Designing a minibinder against a TetR-type helix-turn-helix protein

The target is an HTH tetR-type domain-containing protein from Pseudomonadota: MSKVEQNREKKKQVILVAAKNAFLSEGYTAASMDSIAAEAKITKQTLYRYFPSKFNLFQSTLAKLGEGFNERYLQHLSQKDTHDALIAFAKEFMQFHLSGEHIATQRLLIAEVNQSPEIIESFMEMSSDSTSRALHVFFAERFDLVNPETKIDLWLGMLLAPRAKALLGMPTLNSEQIEKHVIEATELLLAGICESTTL

The starting binder has 80 residues: MKNFSKEEKRLIIAYADYVYDEEILKILSEEEYKDFLKVFEEIDEKYPELFPEEIEKLSDEEFDKLLEEAEKVVKKYFGR

Predicted complex (target, then binder):
């Protein structure tokens, strides 16, 4: 990477941090490109040269928040032991979705749903396809299931049950509590798969 | 607006785009910095074709030299 590219990338990262802070504290509608530029210590014109619109800047902020996340999930699903793969995936899944930044992002999206539906659509596009496809393949192959979608949805629902309280400002789970929750949710799933095959 | 050459305009744009405000304020006062920003904004609006896409092709040594030249121009026209 050239010095020019390194310099631009550093400036992009400073802008993205300033933008993240503005969006998460003020909301999408209220956040301004002027205040983001000031926080990043650059001109407004320079900000627009890096990010042509507030919407484009928001999309880039979301992409950065999810950076590297899907790759770790996929690595866990490649483990030979099915139980260990599910546990490892579920721990990382819960840690991400209970993180302070993810909770703040979810609150922003909820607050903006009526005013800025385009940011909801952008978030859904960024968060959905590869993880859902990888889980579908995993469940179909490891459990010989034709239509695993509902079982996947129910399992993920169990994993995300603590998020509702976190969205309301209640304490999140610590690492030990997450592990206990993951094991119990996964054992319920596995018991349910076993029961359906015997009946 | 002063009568800047094409190269001087390009150097002003490069300095504004590639140097953080904190570093610029080490060589300019706050009032000089405001004057610099006004001139940059006028150049950027009137001459968008001078945006430094060519800079992205420079070697590391050429880029360092460009920023040194840009600093000299900024000091010359805005520093007192």
């Amino acid at each position: 990477m050239s010095k020019v590219e390194q310099n631009r990338e550093k400036k992009k990262q400073v802008i993205l941090v300033a933008a993240k802070n503005a969006f998460l504290s003020e909301g999408y509608t209220a956040a301004s490109m002027d205040s983001i530029a000031a926080e990043a210590k650059i001109t407004k014109q320079t900000l627009y040269r890096y990010f042509p619109s507030k919407f484009n800047l928001f999309q880039s902020t979301l992409a950065k928040l999810g950076e590297g996340f899907n790759e770790r999930y996929l690595q866990h699903l490649s483990q030979k032991d099915t139980h260990d793969a599910l546990i490892a995936f579920a721990k990382e899944f819960m840690q991400f979705h209970l993180s302070g930044e993810h909770i703040a992002t979810q609150r922003l999206l909820i607050a903006e749903v009526n005013q800025s539906p385009e940011i909801i659509e952008s978030f859904m596009e960024m968060s959905s396809d590869s993880t859902s496809r990888a889980l579908h393949v995993f469940f179909a192959e490891r459990f010989d299931l034709v239509n695993p979608e509902t079982k996947i949805d129910l399992w993920l629902g169990m994993l995300l049950a603590p998020r509702a309280k976190a969205l309301l400002g209640m304490p999140t789970l610590n690492s030990e509590q997450i592990e206990k929750h993951v094991i119990e949710a996964t054992e319920l799933l596995l018991a349910g798969i076993c029961e359906s095959t015997t009946l | 607006m002063k009568n800047f050459s094409k190269e001087e305009k390009r150097l002003i744009i490069a300095y504004a785009d590639y140097v953080y405000d904190e570093e610029i304020l080490k060589i300019l006062s706050e009032e000089e910095y405001k004057d610099f920003l006004k001139v940059f904004e006028e150049i950027d609006e009137k001459y968008p074709e001078l945006f430094p896409e060519e800079i992205e092709k420079l070697s590391d040594e050429e880029f360092d030299k460009l920023l040194e030249e840009a600093e000299k121009v900024v000091k010359k026209y805005f520093g007192r």

The site has two parts, both largely helical. One runs from target S2 to V14, where K3, R8, K10 and K11 lie among N7 and two valines, V4 and V14. The other runs from A40 to Y50 and includes the loop residues K41, I42 and T43, followed by Q45, T46 and R49.

All structures here are predicted, and all differences in binding are computed from them rather than measured. Each candidate is made from the template, the best design so far, and compared with it.

Candidate 1. Together, I13D, Y20T and F63V are computed to be unfavorable. Each replaces a bulky side chain with a smaller or more polar one. Neither this candidate nor the starting binder can be placed reliably on the target, so contacts cannot explain the result. The starting binder remains the template.

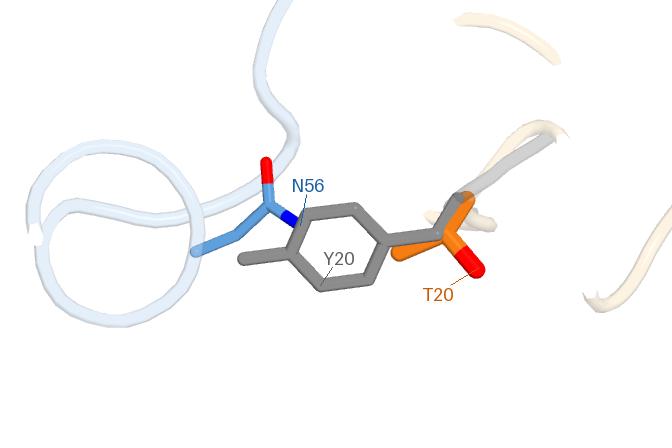
Y20T is shown near target N56 with the old binder laid onto the new pose, the old side chain in gray, the new one in orange and the target residue in blue. Here and below, any dashes link polar atoms that lie close in one sampled model; only those that persist from model to model count as bonds in the text.

Candidate 2. D64P makes the design less likely to bind, by the model, and is dropped. The binding geometry is still uncertain. Position 64 lies in binder helix 5, which proline may disturb because it cannot donate a backbone hydrogen bond.

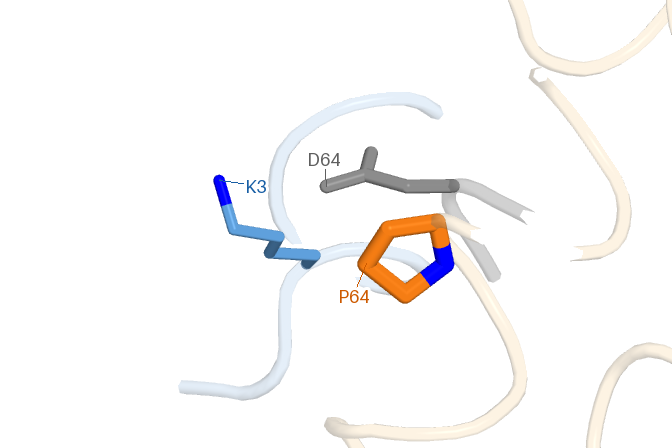
D64P is shown with target K3.

Candidate 3. D21P leaves predicted binding about the same. This proline, in binder helix 2, appears to be tolerated, but the binder still has no well-defined position on the target. The template is unchanged.

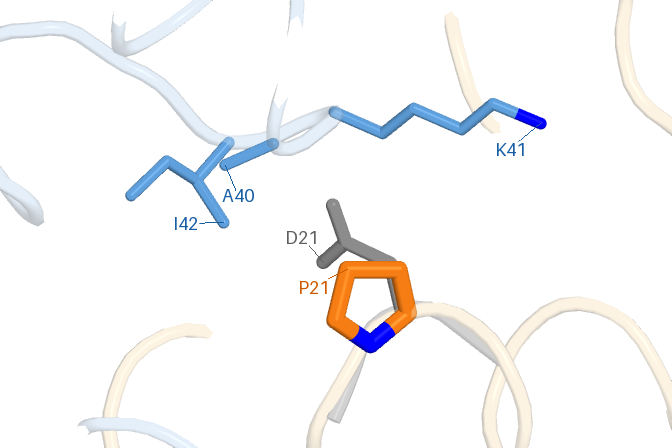
D21P is shown with target A40, K41 and I42, with the old binder laid onto the new pose.

Candidate 4. Y20T alone brings a large predicted gain and gives a new template. The binder now takes up a definite position, with T20, in the loop after helix 1, resting against target K10 and V14. Compact threonine plausibly fits where a tyrosine ring cannot, and its methyl group suits a valine neighbor. Since candidate 1 also contains Y20T, its loss points to I13D, F63V or both.

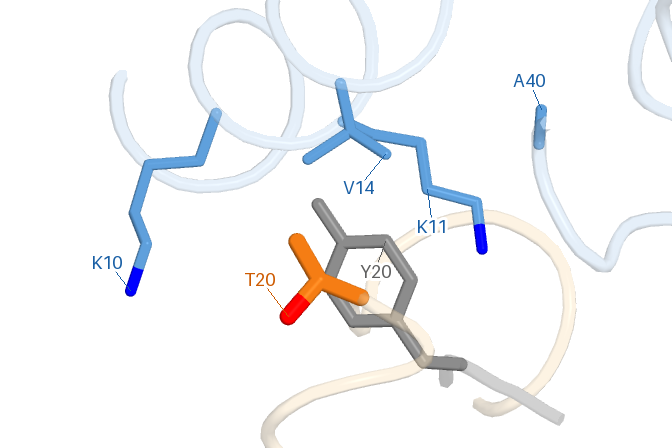
Y20T is shown with target K10, K11, V14 and A40.

Candidate 5. The combination of D17E, D21P and F51Y is expected to enhance affinity, and all three enter the template. In helix 1, E17 keeps the aspartate's hydrogen bond to target T46, its packing and salt bridge with R49, and its backbone hydrogen bond to Y50. The longer side chain also packs against T46. Binder P21 and Y51 lie against target K41 and R49, respectively, as their predecessors do, while binder E23 gains a salt bridge to target K10. The added contacts may account for the gain, but no single change can be credited.

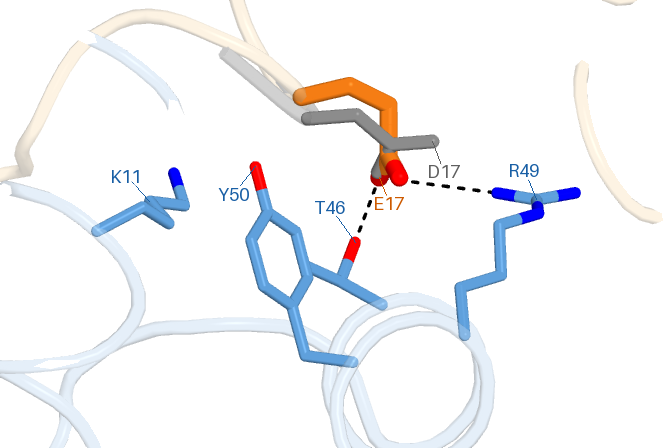
D17E is shown with target K11, T46, R49 and Y50.

Candidate 6. T20D, D44S and Y51F produce a predicted loss and are not kept. Binder D20 forms a salt bridge with target K10 but gives up threonine's contact with V14. In helix 3, S44 loses the salt bridge to target R49 and only grazes Q45, while binder F51 still rests on R49. New packing by binder P21 and L37 on the target loop does not compensate. One possible cause is that a carboxylate is a poor partner for the nonpolar V14.

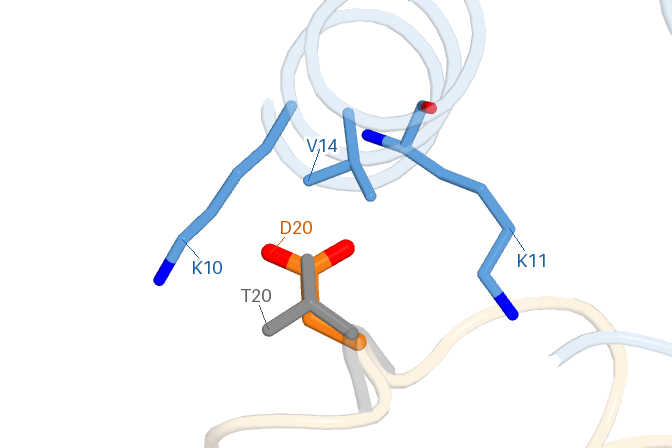
T20D is shown with target K10, K11 and V14.

Candidate 7. E56R is computed to be roughly neutral, so the template stands. The glutamate in binder helix 4 forms a salt bridge with target R8, whereas the arginine packs against R8 and brings two positive charges together. Tolerance of this reversal suggests that the salt bridge contributes little.

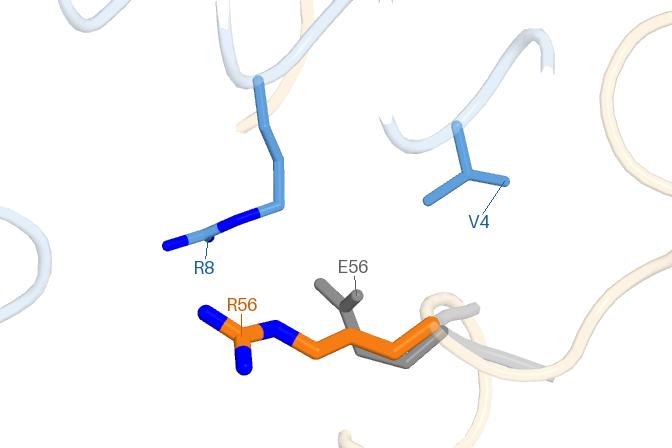
E56R is shown with target V4 and R8.

Candidate 8. With E56W, the design is about as likely to bind as the template, by the model. Tryptophan exchanges the salt bridge for packing across target V4, E5 and R8, and binder E30 loses its salt bridge to target K41. Acidic, basic and aromatic residues thus fare alike at position 56, and E56 stays.

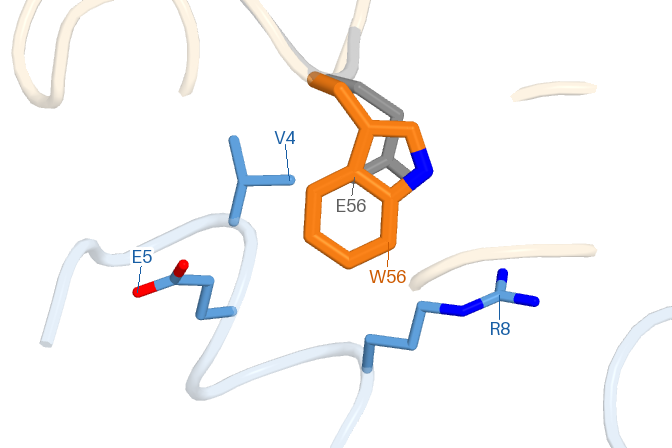
E56W is shown with target V4, E5 and R8.

Candidate 9. E45H has no appreciable effect on expected affinity and is not adopted. Glutamate and histidine at this helix 3 position both merely brush target Q45, so there is probably little interaction to gain or lose.

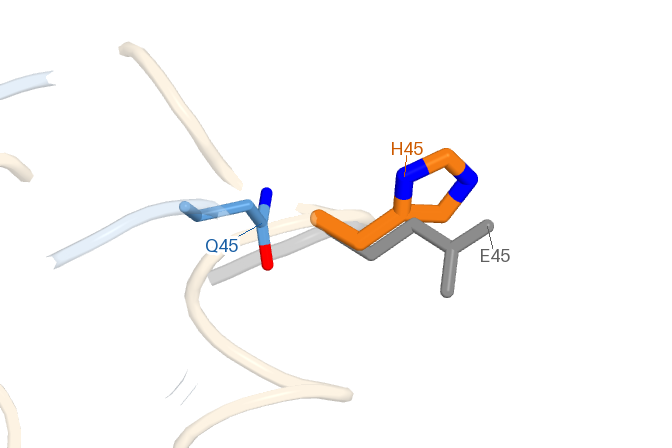
Binder E45H is shown with target Q45.

Candidate 10. T20L, I55L and F63I are expected to reduce affinity, and the template is retained. Binder L20 lies against target K10 and K11 and no longer meets V14. L55 preserves the contact with target V4, but I63 reaches only V4, where phenylalanine spans K3, V4 and N7. Contacts around helix 1 also shift: binder E17 loses its packing on target T46 and its backbone bond to Y50, and a backbone bond to target K11 passes from binder V19 to E17. Binder Y18 gains packing on target K3 and N7. Either a displaced loop or the missing ring could explain the loss.

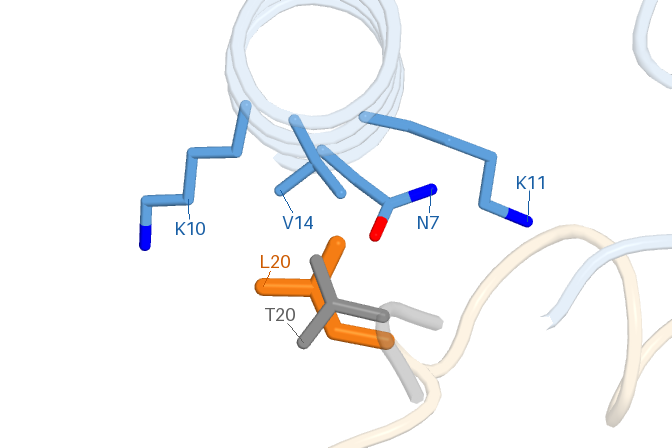
T20L is shown with target N7, K10, K11 and V14.

Candidate 11. E17R, V19S and Y33Q make the design far less likely to bind, by the model, and are discarded. In the template, E17 engages target T46, R49 and Y50, V19 makes a backbone hydrogen bond to target K11, and Y33 packs against target K41 and bonds to its backbone. The candidate has no reliable placement at all. Repulsion between binder R17 and target R49 is a reasonable suspect, although the other two changes may contribute.

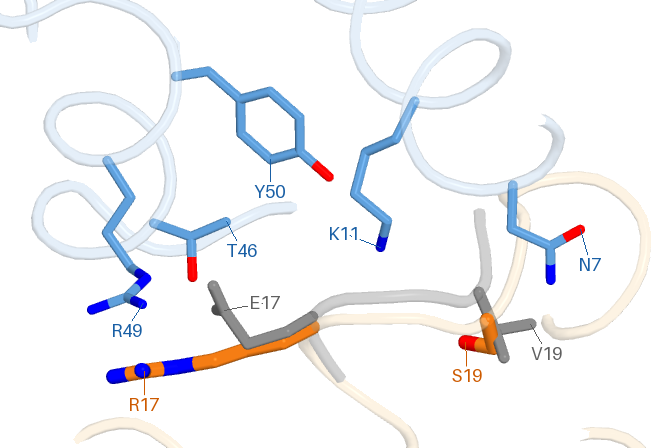
E17R and V19S are shown with target N7, K11, T46, R49 and Y50.

Candidate 12. The set I55V, F63I and L67I is computed to be unfavorable and is left behind. The shorter V55 scarcely reaches target V4, and I63 keeps target K3 and V4 but loses N7. Binder position 67 makes only a glancing contact with N7 in either form. Elsewhere, binder E56 gains packing on target R8, and T20 parts from target V14. All three changes preserve hydrophobicity, so side-chain size and shape seem to matter here.

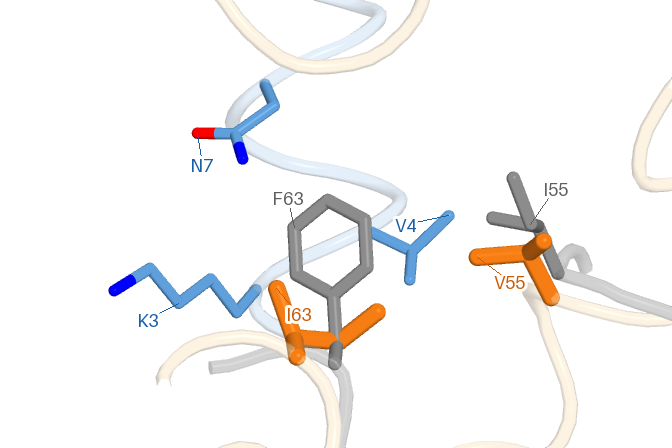
F63I and I55V are shown with target K3, V4 and N7.

Candidate 13. A16Y, L25Q and F63W give a large predicted loss, and none is kept. In helix 1, Y16 retains alanine's backbone hydrogen bond to target K11, adds packing on I42, T43 and T46, and bonds to the backbone of T43. W63 meets the same target residues as phenylalanine, and position 25 remains marginal beside target K41. However, binder E30 loses its salt bridge to K41, Y33 its packing on K41, and I55 its packing on target V4. The larger rings may wedge other parts of the interface apart.

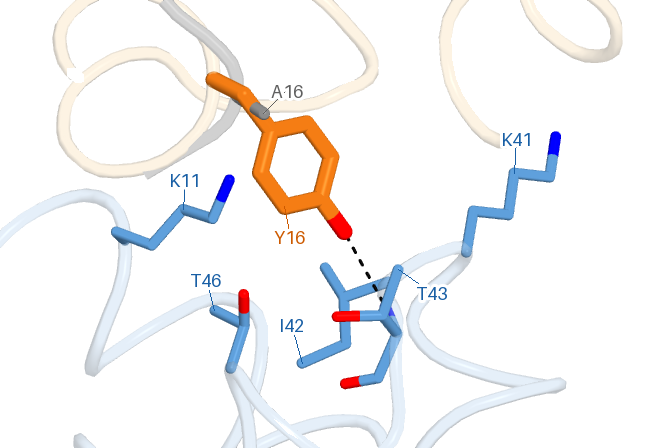
A16Y is shown with target K11, K41, I42, T43 and T46.

Candidate 14. A16E, F40A and I55L leave expected affinity essentially unchanged, and the template stays. E16 adds a salt bridge to target K11, along with hydrogen bonds and packing at T43 and T46, and binder L37 gains contact with target K41 and I42. In exchange, binder A40 and L55 hardly reach target T43 and V4, respectively, and binder E17 loses its hold on target T46. The new contacts appear to offset the lost ones.

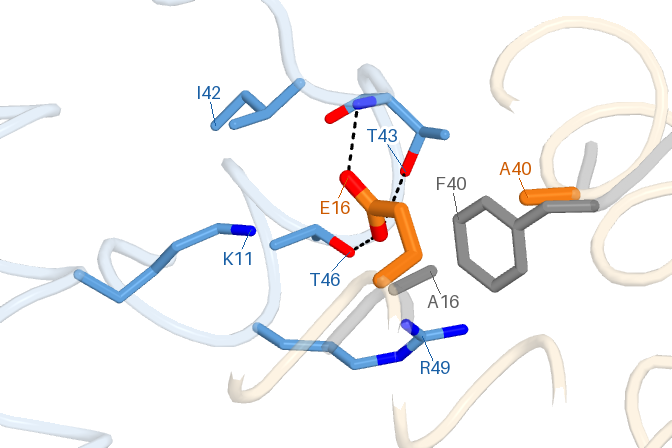
A16E and F40A are shown with target K11, I42, T43, T46 and R49.

Candidate 15. E41Y yields neither a predicted gain nor a loss. The glutamate in binder helix 3 rests on target T43, whereas tyrosine rests on Q45. This looks like an even exchange, and E41 is retained.

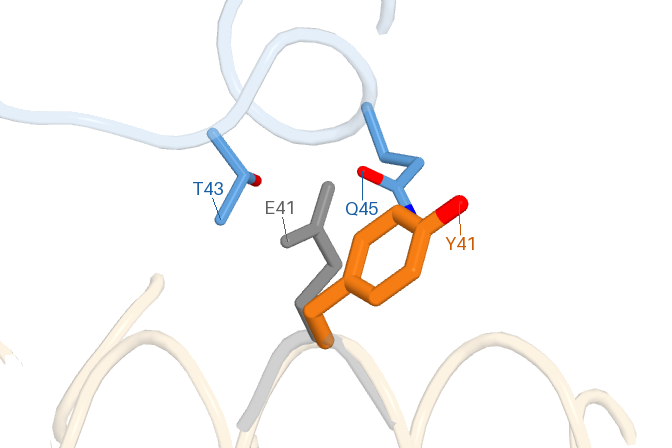
E41Y is shown with target T43 and Q45.

Candidate 16. Y33L, D44S and V73L are computed to be about neutral and are not carried forward. L33 still packs against target K41 but has no hydroxyl to bond to its backbone. S44 again gives up the salt bridge to target R49, and position 73 makes no consistent contact. Binder L37 gains packing on target I42 and T43, while I55 loses target V4. The tolerance of Y33L and D44S suggests that the two lost polar interactions are dispensable, at least in this combination.

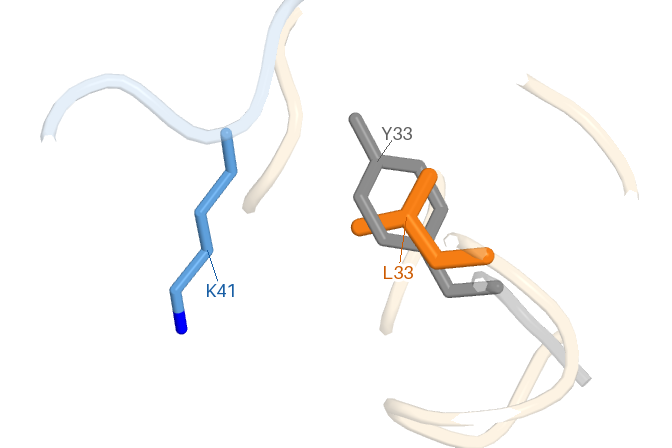
Y33L is shown with target K41.

Candidate 17. E17H, E41S and D64Q leave the design about equally likely to bind, by the model, so the template stands. H17 keeps the glutamate's hydrogen bonds and packing but lacks its salt bridge to target R49, and binder D44 loses its bridge to R49 too. S41 trades packing on target T43 for hydrogen bonds to Q45, and Q64 replaces packing and a salt bridge at target K3 with a hydrogen bond. Binder L37 again gains contact with the target loop as I55 loses V4. Hydrogen bonds and packing can apparently stand in for several charge pairs.

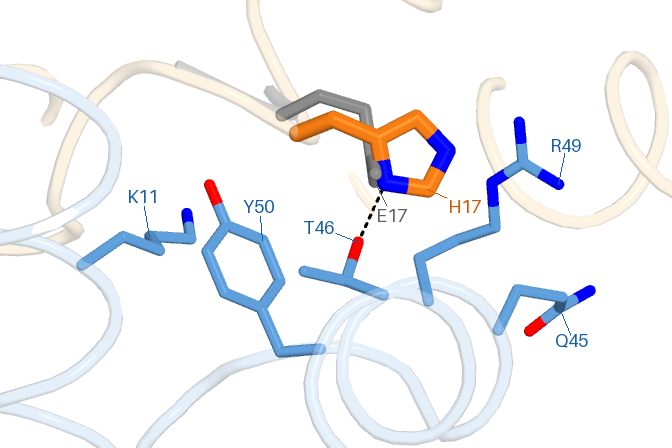
E17H is shown with target K11, Q45, T46, R49 and Y50.

The best design is candidate 5, which carries D17E, Y20T, D21P and F51Y and is far more likely to bind than the starting binder, by the model. Its sequence is: MKNFSKEEKRLIIAYAEYVTPEEILKILSEEEYKDFLKVFEEIDEKYPELYPEEIEKLSDEEFDKLLEEAEKVVKKYFGR

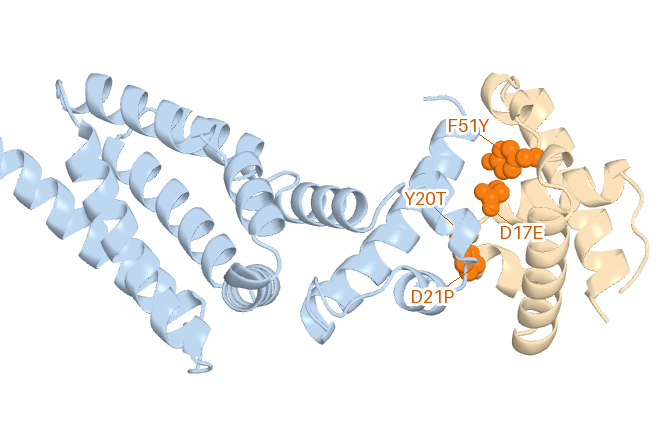
The final complex is shown with the target in pale blue, the binder in pale orange and the side chains that differ from the start as orange spheres.

The predictions favor, above all, a compact threonine at binder position 20, against target K10 and V14. It is the only change that gives a predicted gain by itself, and candidates with tyrosine, aspartate or leucine there all fare worse, although the last two carry other changes. At position 17 they favor a side chain that can both hydrogen-bond to target T46 and pack against T46 and R49: glutamate, or histidine in the combination tried. At position 63 they favor phenylalanine across target K3, V4 and N7. Every candidate that replaces it shows a predicted loss, though none changes it alone.

Around these positions, binder residues 16, 18 and 19 make backbone hydrogen bonds to target N7 and K11, binder P21 and Y33 cover target K41, and binder Y51 rests on target R49. Acidic side chains complement this basic site, but the individual salt bridges from binder positions 44, 56 and 64 appear replaceable, and positions 41 and 45 tolerate the changes tried. The predictions argue against proline at 64 and, less certainly because other changes accompany them, against aspartate at 13, tyrosine at 16 and arginine at 17. Overall, they favor side chains that let the binder meet both parts of the site at once, without added bulk that gains contacts in one place at the expense of another.